Designing a minibinder for a Bacillota restriction endonuclease

An exposed strand edge poses two chemical problems. Its backbone needs hydrogen-bond partners, while the helices around it present a mixture of oily and charged side chains. Here a 65-residue minibinder meets such a site on a restriction endonuclease from Bacillota. Nothing is measured in a laboratory: structures and outcomes alike are computed.

Target sequence: MAAMRSRHETGKTETEIEEEFEQKKQDLQANLQDQLSNTVKTFIETSTQDVVETVEKKIKEREKTGIEDSVRDHLRGFSRTIPSFLMAYGNDTVTLATFDAVIPNPEFLEVTSITLDQFRFLRDGGKYKDAETGEEKEFAGNLFDPVVFDDSVKEFLRLKKKLADYFDEKSIEDIFDYIPPQKTNQIFTPKTMVKKMVDMLETENPGCFDDPDKTFIDLYMKSGLYITEIVKRLYQSERMKEQFPDPKERLRHIFEKQVYGLAPTEIIYHIALSYILGFNEGMEDIKHNFRQLDALPYTKEGTLQEKLDELFG

Starting binder: MEIYYFTFGSSFSDFFRFLADLLDDDDDDDDGDDLSVIIVFSDDSFTAFVFTSSGNYYLFRFRRE

This is the structural model for those sequences.
Amino acid sequence: MAAMRSRHETGKTETEIEEEFEQKKQDLQANLQDQLSNTVKTFIETSTQDVVETVEKKIKEREKTGIEDSVRDHLRGFSRTIPSFLMAYGNDTVTLATFDAVIPNPEFLEVTSITLDQFRFLRDGGKYKDAETGEEKEFAGNLFDPVVFDDSVKEFLRLKKKLADYFDEKSIEDIFDYIPPQKTNQIFTPKTMVKKMVDMLETENPGCFDDPDKTFIDLYMKSGLYITEIVKRLYQSERMKEQFPDPKERLRHIFEKQVYGLAPTEIIYHIALSYILGFNEGMEDIKHNFRQLDALPYTKEGTLQEKLDELFG
Amino acid sequence: MEIYYFTFGSSFSDFFRFLADLLDDDDDDDDGDDLSVIIVFSDDSFTAFVFTSSGNYYLFRFRRE
Repeated sequence: MAAMRSRHETGKTETEIEEEFEQKKQDLQANLQDQLSNTVKTFIETSTQDVVETVEKKIKEREKTGIEDSVRDHLRGFSRTIPSFLMAYGNDTVTLATFDAVIPNPEFLEVTSITLDQFRFLRDGGKYKDAETGEEKEFAGNLFDPVVFDDSVKEFLRLKKKLADYFDEKSIEDIFDYIPPQKTNQIFTPKTMVKKMVDMLETENPGCFDDPDKTFIDLYMKSGLYITEIVKRLYQSERMKEQFPDPKERLRHIFEKQVYGLAPTEIIYHIALSYILGFNEGMEDIKHNFRQLDALPYTKEGTLQEKLDELFG
Repeated sequence: MEIYYFTFGSSFSDFFRFLADLLDDDDDDDDGDDLSVIIVFSDDSFTAFVFTSSGNYYLFRFRRE
């Protein structure tokens, strides 16, 4: 039965879909998701009548004119959040079917403006009431293509593993080249710019990367790229190699004693941690000084130093 | 990329007031909300770098008393 359905639905269209997926898969998938998500979001949220009327008007216009730019924009926005979640929480078990078990609801809601329960409704379907008529209706779900979703997740996680070793100087790209910027929770500085900025640390503090007692903090981590560049410079120092000949003990000293970081939100914290500590699978349990804390309130109060002493003292 | 040098006394409070003003600017048009702040500590001083998303940065040097 499944094989016959696949052949019936996927013969010539599988070949066409594959070619078109390479050109339009993100846009098409995003358009479908957003059209249904907006309808469901309005239904599930206790939204105002203005929002409901706007969404229904947009849906009617799309039905008359086909795929619309507003649907495309919303679907594109949602699709852009998936790499951030995979960076923070992804592992080999993540599929469309398990996605909601991996991602914490507060982070999902904050980034996408929908809850994990709303995501489940879009994936699996369910009942809802029509906003204009009050009638109970059934949504079939299946907003996401499981094959496309699961293949995209696998490809991202493959790239994450391939690009995890930031000590490998042969690669000029990093995983953040594949994570689109988000309006509210990151700008990822290019690797070349980070290297220039870390050069300035040494220019103003000669020998800082050769000193096992020198400490560094990034008060507003985004991706951890500044930390990883600093770690690389410390690790590659000849003086550091002399004092800590064993590579693992050298890294342990660097992470336990020399580098510190604060990330303002939970999602940013987990993204940065995943990158900073993801270069080697055997280092996930290393002691480190990275914490989730929004430093801005303490900066404004003039109490940041006291808070740092409390966290790391 | 532009470099700004400031000379402060030994007080963290002047630096933190500047940093708070810079971080608290939520003007929709600016990219200053996306800052990185790197501090390098020594026994008798510290050097702070504030990197902006626009490619500017600030350098602060402080000495302990």

Initially, Val37, Ile39 and Phe41 in the binder's second strand pair with the backbone of target Leu219, Ile217 and Thr215. Later binder strands cover the target helix bearing Met197 to Glu204, and the binder's helix lies against target Thr299 and Leu304. Every substitution below is made in the binder, on the best version so far, called the working design.

The first design combines Leu35Lys, Ile38Phe, Thr47Val and Tyr57Pro, and predicted engagement is greatly reduced. No reliable complex emerges. Valine cannot keep Thr47's hydrogen bond to target Asn205, and proline may disrupt the strand where Tyr57 touches target Met197 and Met200.

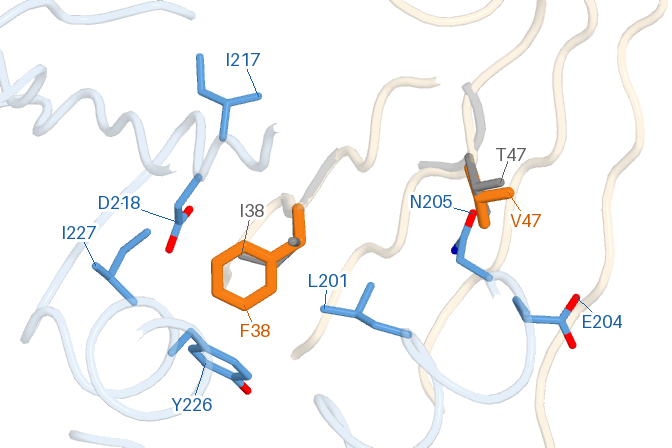
Ile38Phe and Thr47Val near target Leu201, Asn205 and Tyr226, with old side chains gray, new ones orange and target residues blue. These views use one predicted model apiece and draw its polar contacts as dashes; a bond that most other predictions lack is treated as absent in the text.

The Phe16Lys, Ile38Val and Phe41Tyr form is predicted to grip far less tightly. Again the binder has no dependable placement. Lysine puts a charge where Phe16 rests on target Thr299 and Leu304, and valine offers less surface to target Leu201 and Tyr226. Either could contribute.

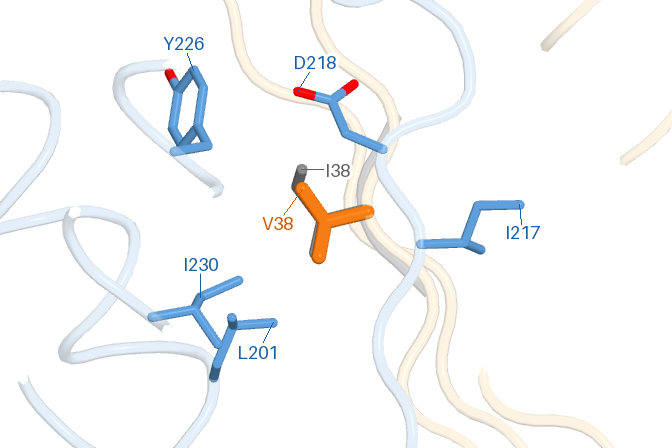
Ile38Val beside target Leu201, Asp218 and Tyr226.

If Val37Tyr and Ile38Trp are tested together, they should come out far behind the working design. The model cannot place this binder confidently. Both residues belong to the pairing strand, and large rings may not fit where Val37 meets target Leu219 and Ile38 meets target Leu201, Asp218 and Tyr226.

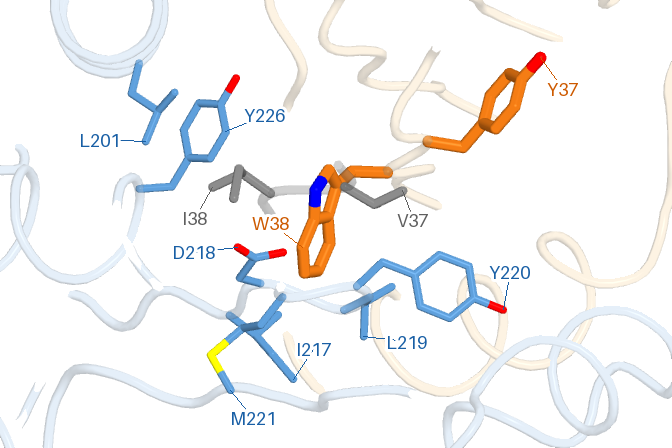
Val37Tyr and Ile38Trp, overlaid on the earlier pose, near target Leu201, Leu219 and Tyr226.

With Phe16Leu, Val40Lys, Phe49Gln and Phe51Leu in place, predicted binding falls sharply. The arrangement of the complex becomes uncertain. Val40 and Phe49 both touch target Leu201, so their replacements plausibly bring too much polarity to an oily patch.

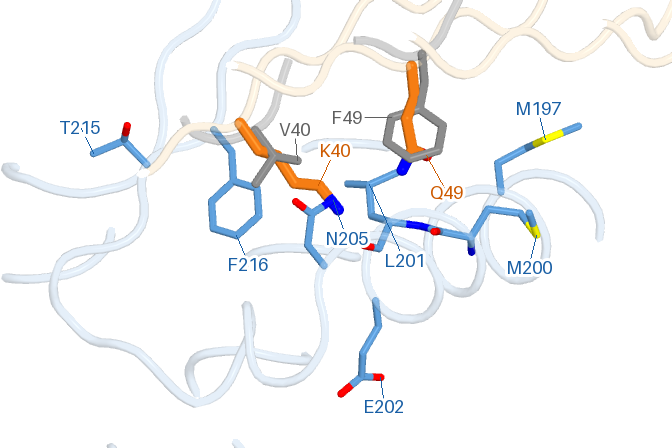
Val40Lys and Phe49Gln, overlaid on the earlier pose, near target Met200, Leu201 and Phe216.

The modelled effect of Asp34His, Ser36Tyr, Phe51Met and Arg61Asn is reduced engagement. There is no trustworthy structure to interpret. Asparagine cannot preserve Arg61's salt bridge to target Glu204, and tyrosine adds bulk where Ser36 meets target Tyr226, but neither is tested alone.

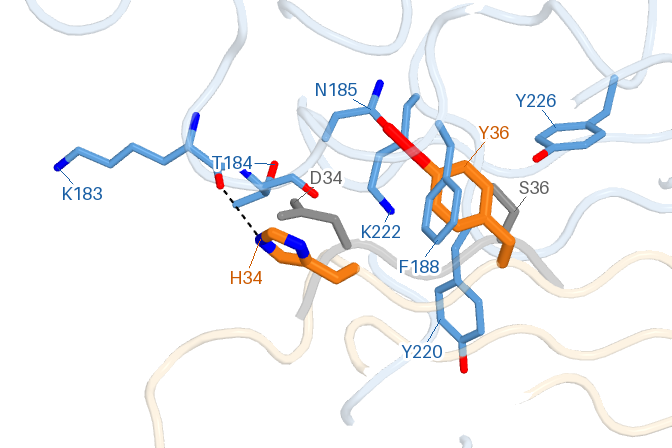
Asp34His and Ser36Tyr near target Asn185, Lys222 and Tyr226.

The Phe12Leu and Phe51Lys form is predicted to grip more tightly, and becomes the working design. Leu12, like its predecessor, only grazes target Gln305. Lys51 gives up the ring's contacts with target Met197, Leu201 and Tyr226, and the binder shifts. Its Phe16 now reaches target Leu219 and Gln305, and its Ile3 reaches target Met200, while its Asp24 loses a salt bridge to target Lys300. The new seating may be worth more than the contacts surrendered.

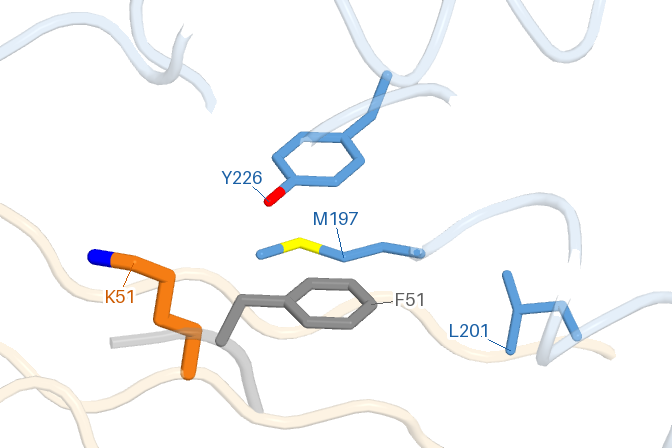
Phe51Lys beside target Met197, Leu201 and Tyr226.

A design carrying Leu12Met, Asp34Asn, Leu35Ala and Ile38Ser should come out far behind the working design. It finds no convincing position on the target. Alanine and serine strip away nonpolar surface that Leu35 presents to target Tyr220 and Ile38 to target Leu201 and Tyr226, a likely cost.

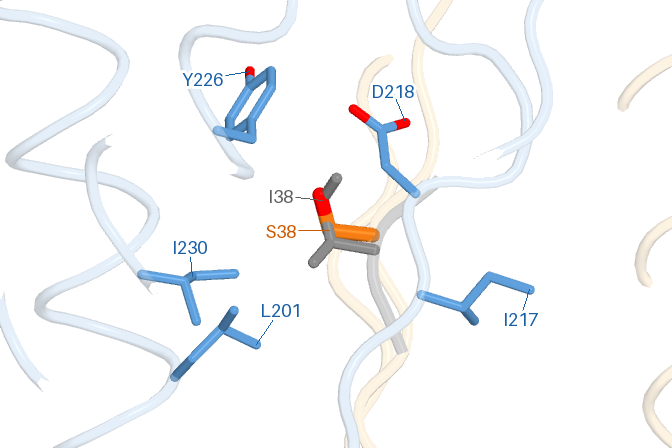
Ile38Ser, overlaid on the earlier pose, near target Leu201, Asp218 and Tyr226.

With Tyr5Arg, Phe18Thr and Arg61Lys in place, predicted binding rises, and all three are carried forward. Tyr5 only brushes target Glu204, whereas Arg5 forms a salt bridge with it. Lys61 keeps the existing bridge to that glutamate, and position 18 has no lasting target contact before or after. The added charge pairing is a plausible explanation, though it is not isolated.

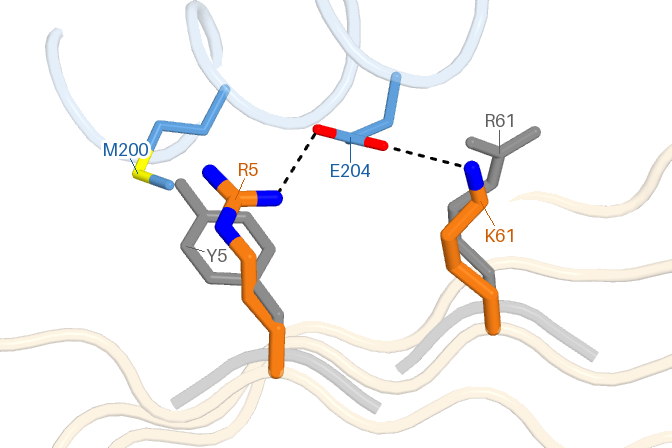
Tyr5Arg and Arg61Lys near target Met200 and Glu204.

Leu19Phe with Val40Ile reduces computed engagement relative to the working design. Phe19 adds target Tyr220 to its contact with Thr299, and Ile40 reaches beyond target Phe216 to Leu201 and Asn205. Binder Met1, however, leaves target Met193. Touching more residues does not guarantee a better fit.

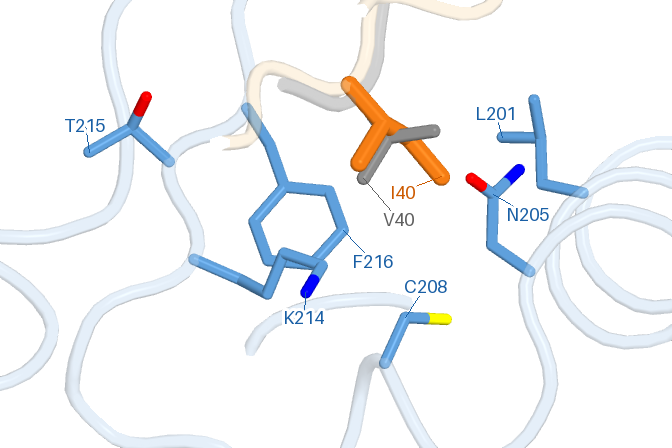
Val40Ile among target Leu201, Asn205 and Phe216.

The Ala20Phe and Leu35Met form is expected to grip much less tightly. Phe20 presses on target Thr299 and Lys300, which alanine scarcely reaches. Met35 still touches target Tyr220 but loses the backbone hydrogen bond to target Lys222. Crowding by the new ring is possible, although these contacts hardly explain so large a drop.

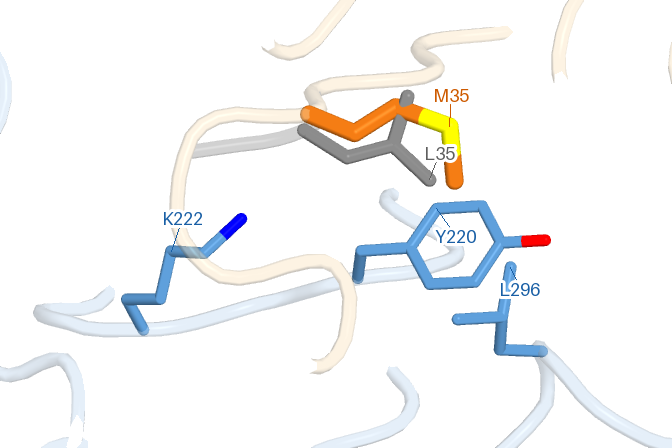
Leu35Met near target Tyr220, Lys222 and Leu296.

If Tyr4Phe, Phe8Gly, Asp34Asn and Val40Phe are tested together, they should come out far ahead, and this becomes the working design. Where Val40 touches only target Phe216, Phe40 also lies against Asn205, Cys208 and Lys214, suggesting that the ring fills available space. Positions 4 and 8 stay clear of the target, and Asn34 keeps the contact with target Ile187. Binder Thr47 takes over from Ile38 against target Leu201, and binder Lys61 trades its salt bridge for a hydrogen bond to the backbone of target Glu204. Phe40 shows the clearest change, but the gain belongs to the whole set.

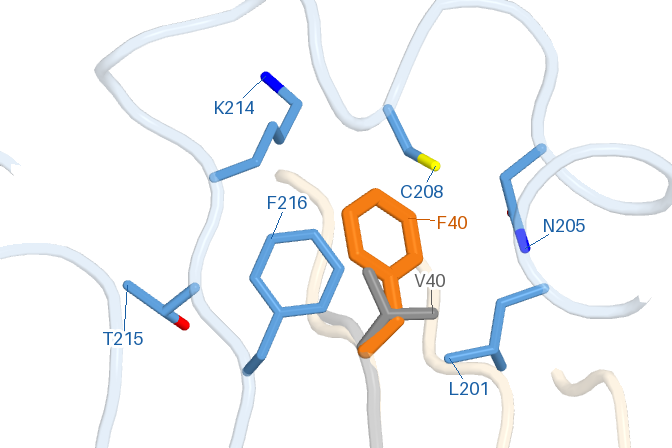
Val40Phe among target Asn205, Cys208, Lys214 and Phe216.

With Ile3Ser and Val37Ala in place, predicted binding falls steeply. Ser3 loses isoleucine's contact with target Met200, and binder Met1 leaves target Met193. Ala37 retains the backbone hydrogen bond to target Leu219 and still touches Leu219 and Tyr220. The strand pairing survives, so reduced nonpolar coverage is the likelier cause.

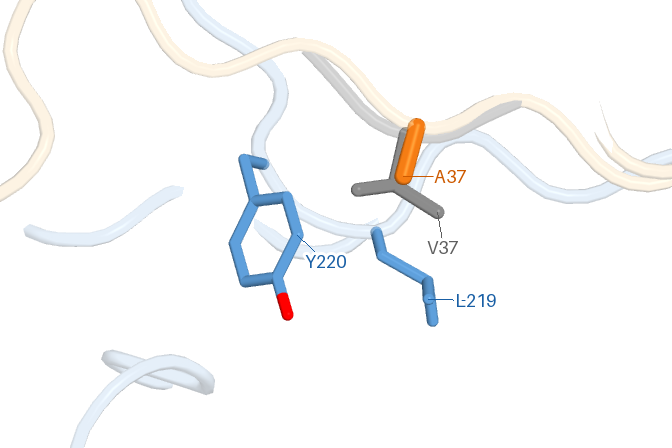
Val37Ala beside target Leu219 and Tyr220.

The computed effect of Thr7Asp with Leu35Val is reduced engagement. Neither residue at position 7 contacts the target steadily. Val35 stays on target Tyr220 and gains a backbone hydrogen bond to target Lys222, while binder Gly32 loses its own to that lysine. This exchange offers no clear reason for the decline.

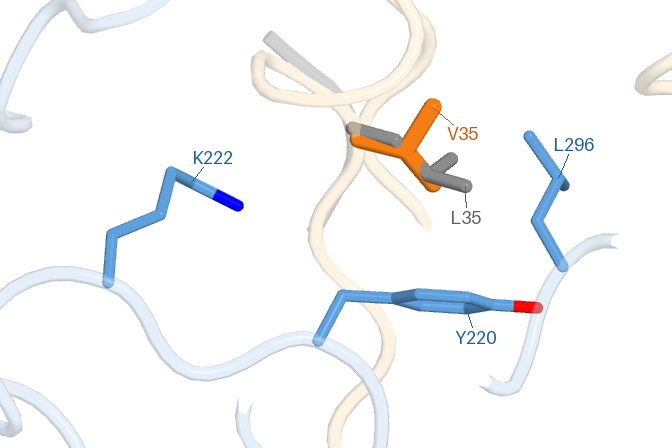
Leu35Val near target Tyr220, Lys222 and Leu296.

The Phe16Leu and Asp33Pro form is modelled as gripping less tightly. Leu16 keeps target Leu304 and Gln305 but misses Leu219 and Leu308, which the longer phenylalanine reaches. Pro33 forfeits aspartate's hydrogen bond to the backbone of target Asn185, and binder Gly32 releases target Lys222. Both the helix and the loop thus give something up.

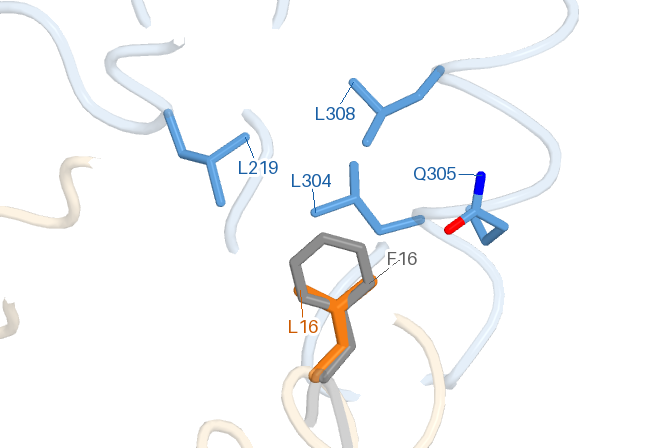
Phe16Leu among target Leu219, Leu304, Gln305 and Leu308.

A design with Glu2Lys, Ile3Ser and Val37Ala should come out behind the working design. Ser3 again loses target Met200, Ala37 keeps its pairing, and binder Met1 and Asn34 leave target Met193 and Ile187. The decline is milder than with Ile3Ser and Val37Ala alone, so Glu2Lys appears to soften it. Position 2 has no stable target contact to explain why.

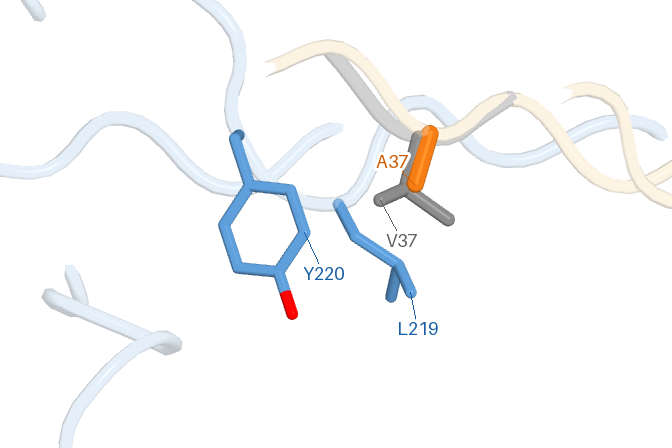
Val37Ala next to target Leu219 and Tyr220.

With Thr7Asp, Gly32Glu and Lys51Leu in place, predicted binding drops sharply. Asp7 again stays off the target. Glu32 touches target Leu296 but loses glycine's backbone hydrogen bond to target Lys222, perhaps because the loop needs glycine's flexibility. Leu51 restores a nonpolar contact with target Met197, which is not enough to rescue the combination.

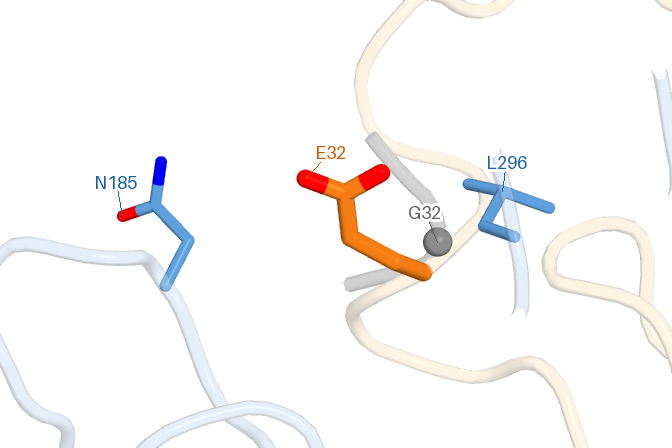
Gly32Glu near target Asn185 and Leu296.

Together, Leu35Ile, Phe40Tyr, Phe41Tyr and Lys51Glu greatly reduce predicted engagement. Ile35 and both tyrosines keep their predecessors' partners, and Glu51 gains a hydrogen bond to target Thr189. Elsewhere, binder Phe16 loses target Leu308 and binder Gly32 loses target Lys222. Burying the new hydroxyl groups may be costly, but the contacts do not single out a cause.

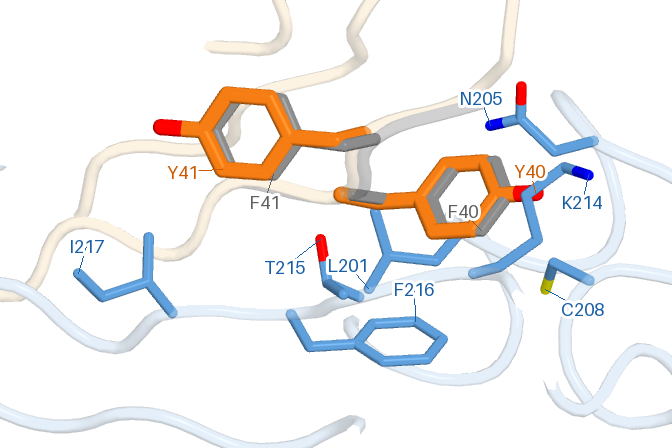
Phe40Tyr and Phe41Tyr near target Asn205, Cys208, Phe216 and Ile217.

The best design overall carries Tyr4Phe, Tyr5Arg, Phe8Gly, Phe12Leu, Phe18Thr, Asp34Asn, Val40Phe, Phe51Lys and Arg61Lys. It is predicted to bind far better than the starting binder, with a confidently modelled interface.

Final binder: MEIFRFTGGSSLSDFFRTLADLLDDDDDDDDGDNLSVIIFFSDDSFTAFVKTSSGNYYLFKFRRE

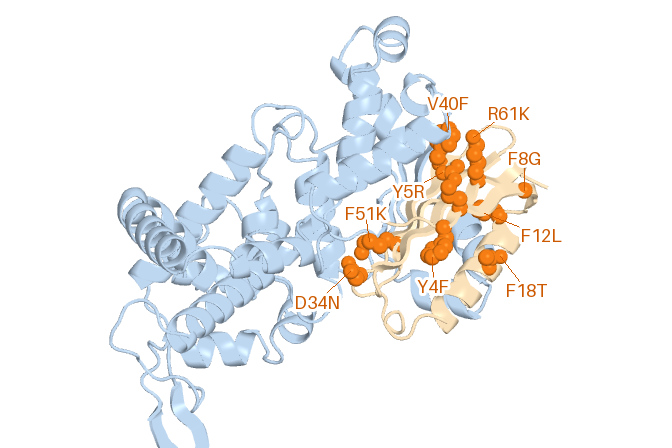
The final complex, with the target pale blue, the binder pale orange and side chains that differ from the start as orange spheres.

For this target, the predictions favor a binder that pairs with the strand edge through Val37, Ile39 and Phe41 and fits nonpolar side chains around it. These include isoleucine at 38 against target Tyr226, phenylalanine at 40 beside target Cys208 and Phe216, and phenylalanine at 16 reaching target Leu219, Leu304 and Leu308. Binder Ile3 and Phe49 cover target Met200, and binder Leu35 rests on target Tyr220. Around this core, the predictions favor positive side chains at 5 and 61 near target Glu204, glycine at 32 and aspartate at 33 for hydrogen bonds from the loop, and lysine at 51, which need not grip anything.

They disfavor designs that replace Ile38 or Phe16, shrink Ile3 and Val37 together, put bulky rings at 19 or 20, or add hydroxyl groups at 40 and 41. Because these substitutions come in groups, the evidence is firmer for the combinations than for any single residue.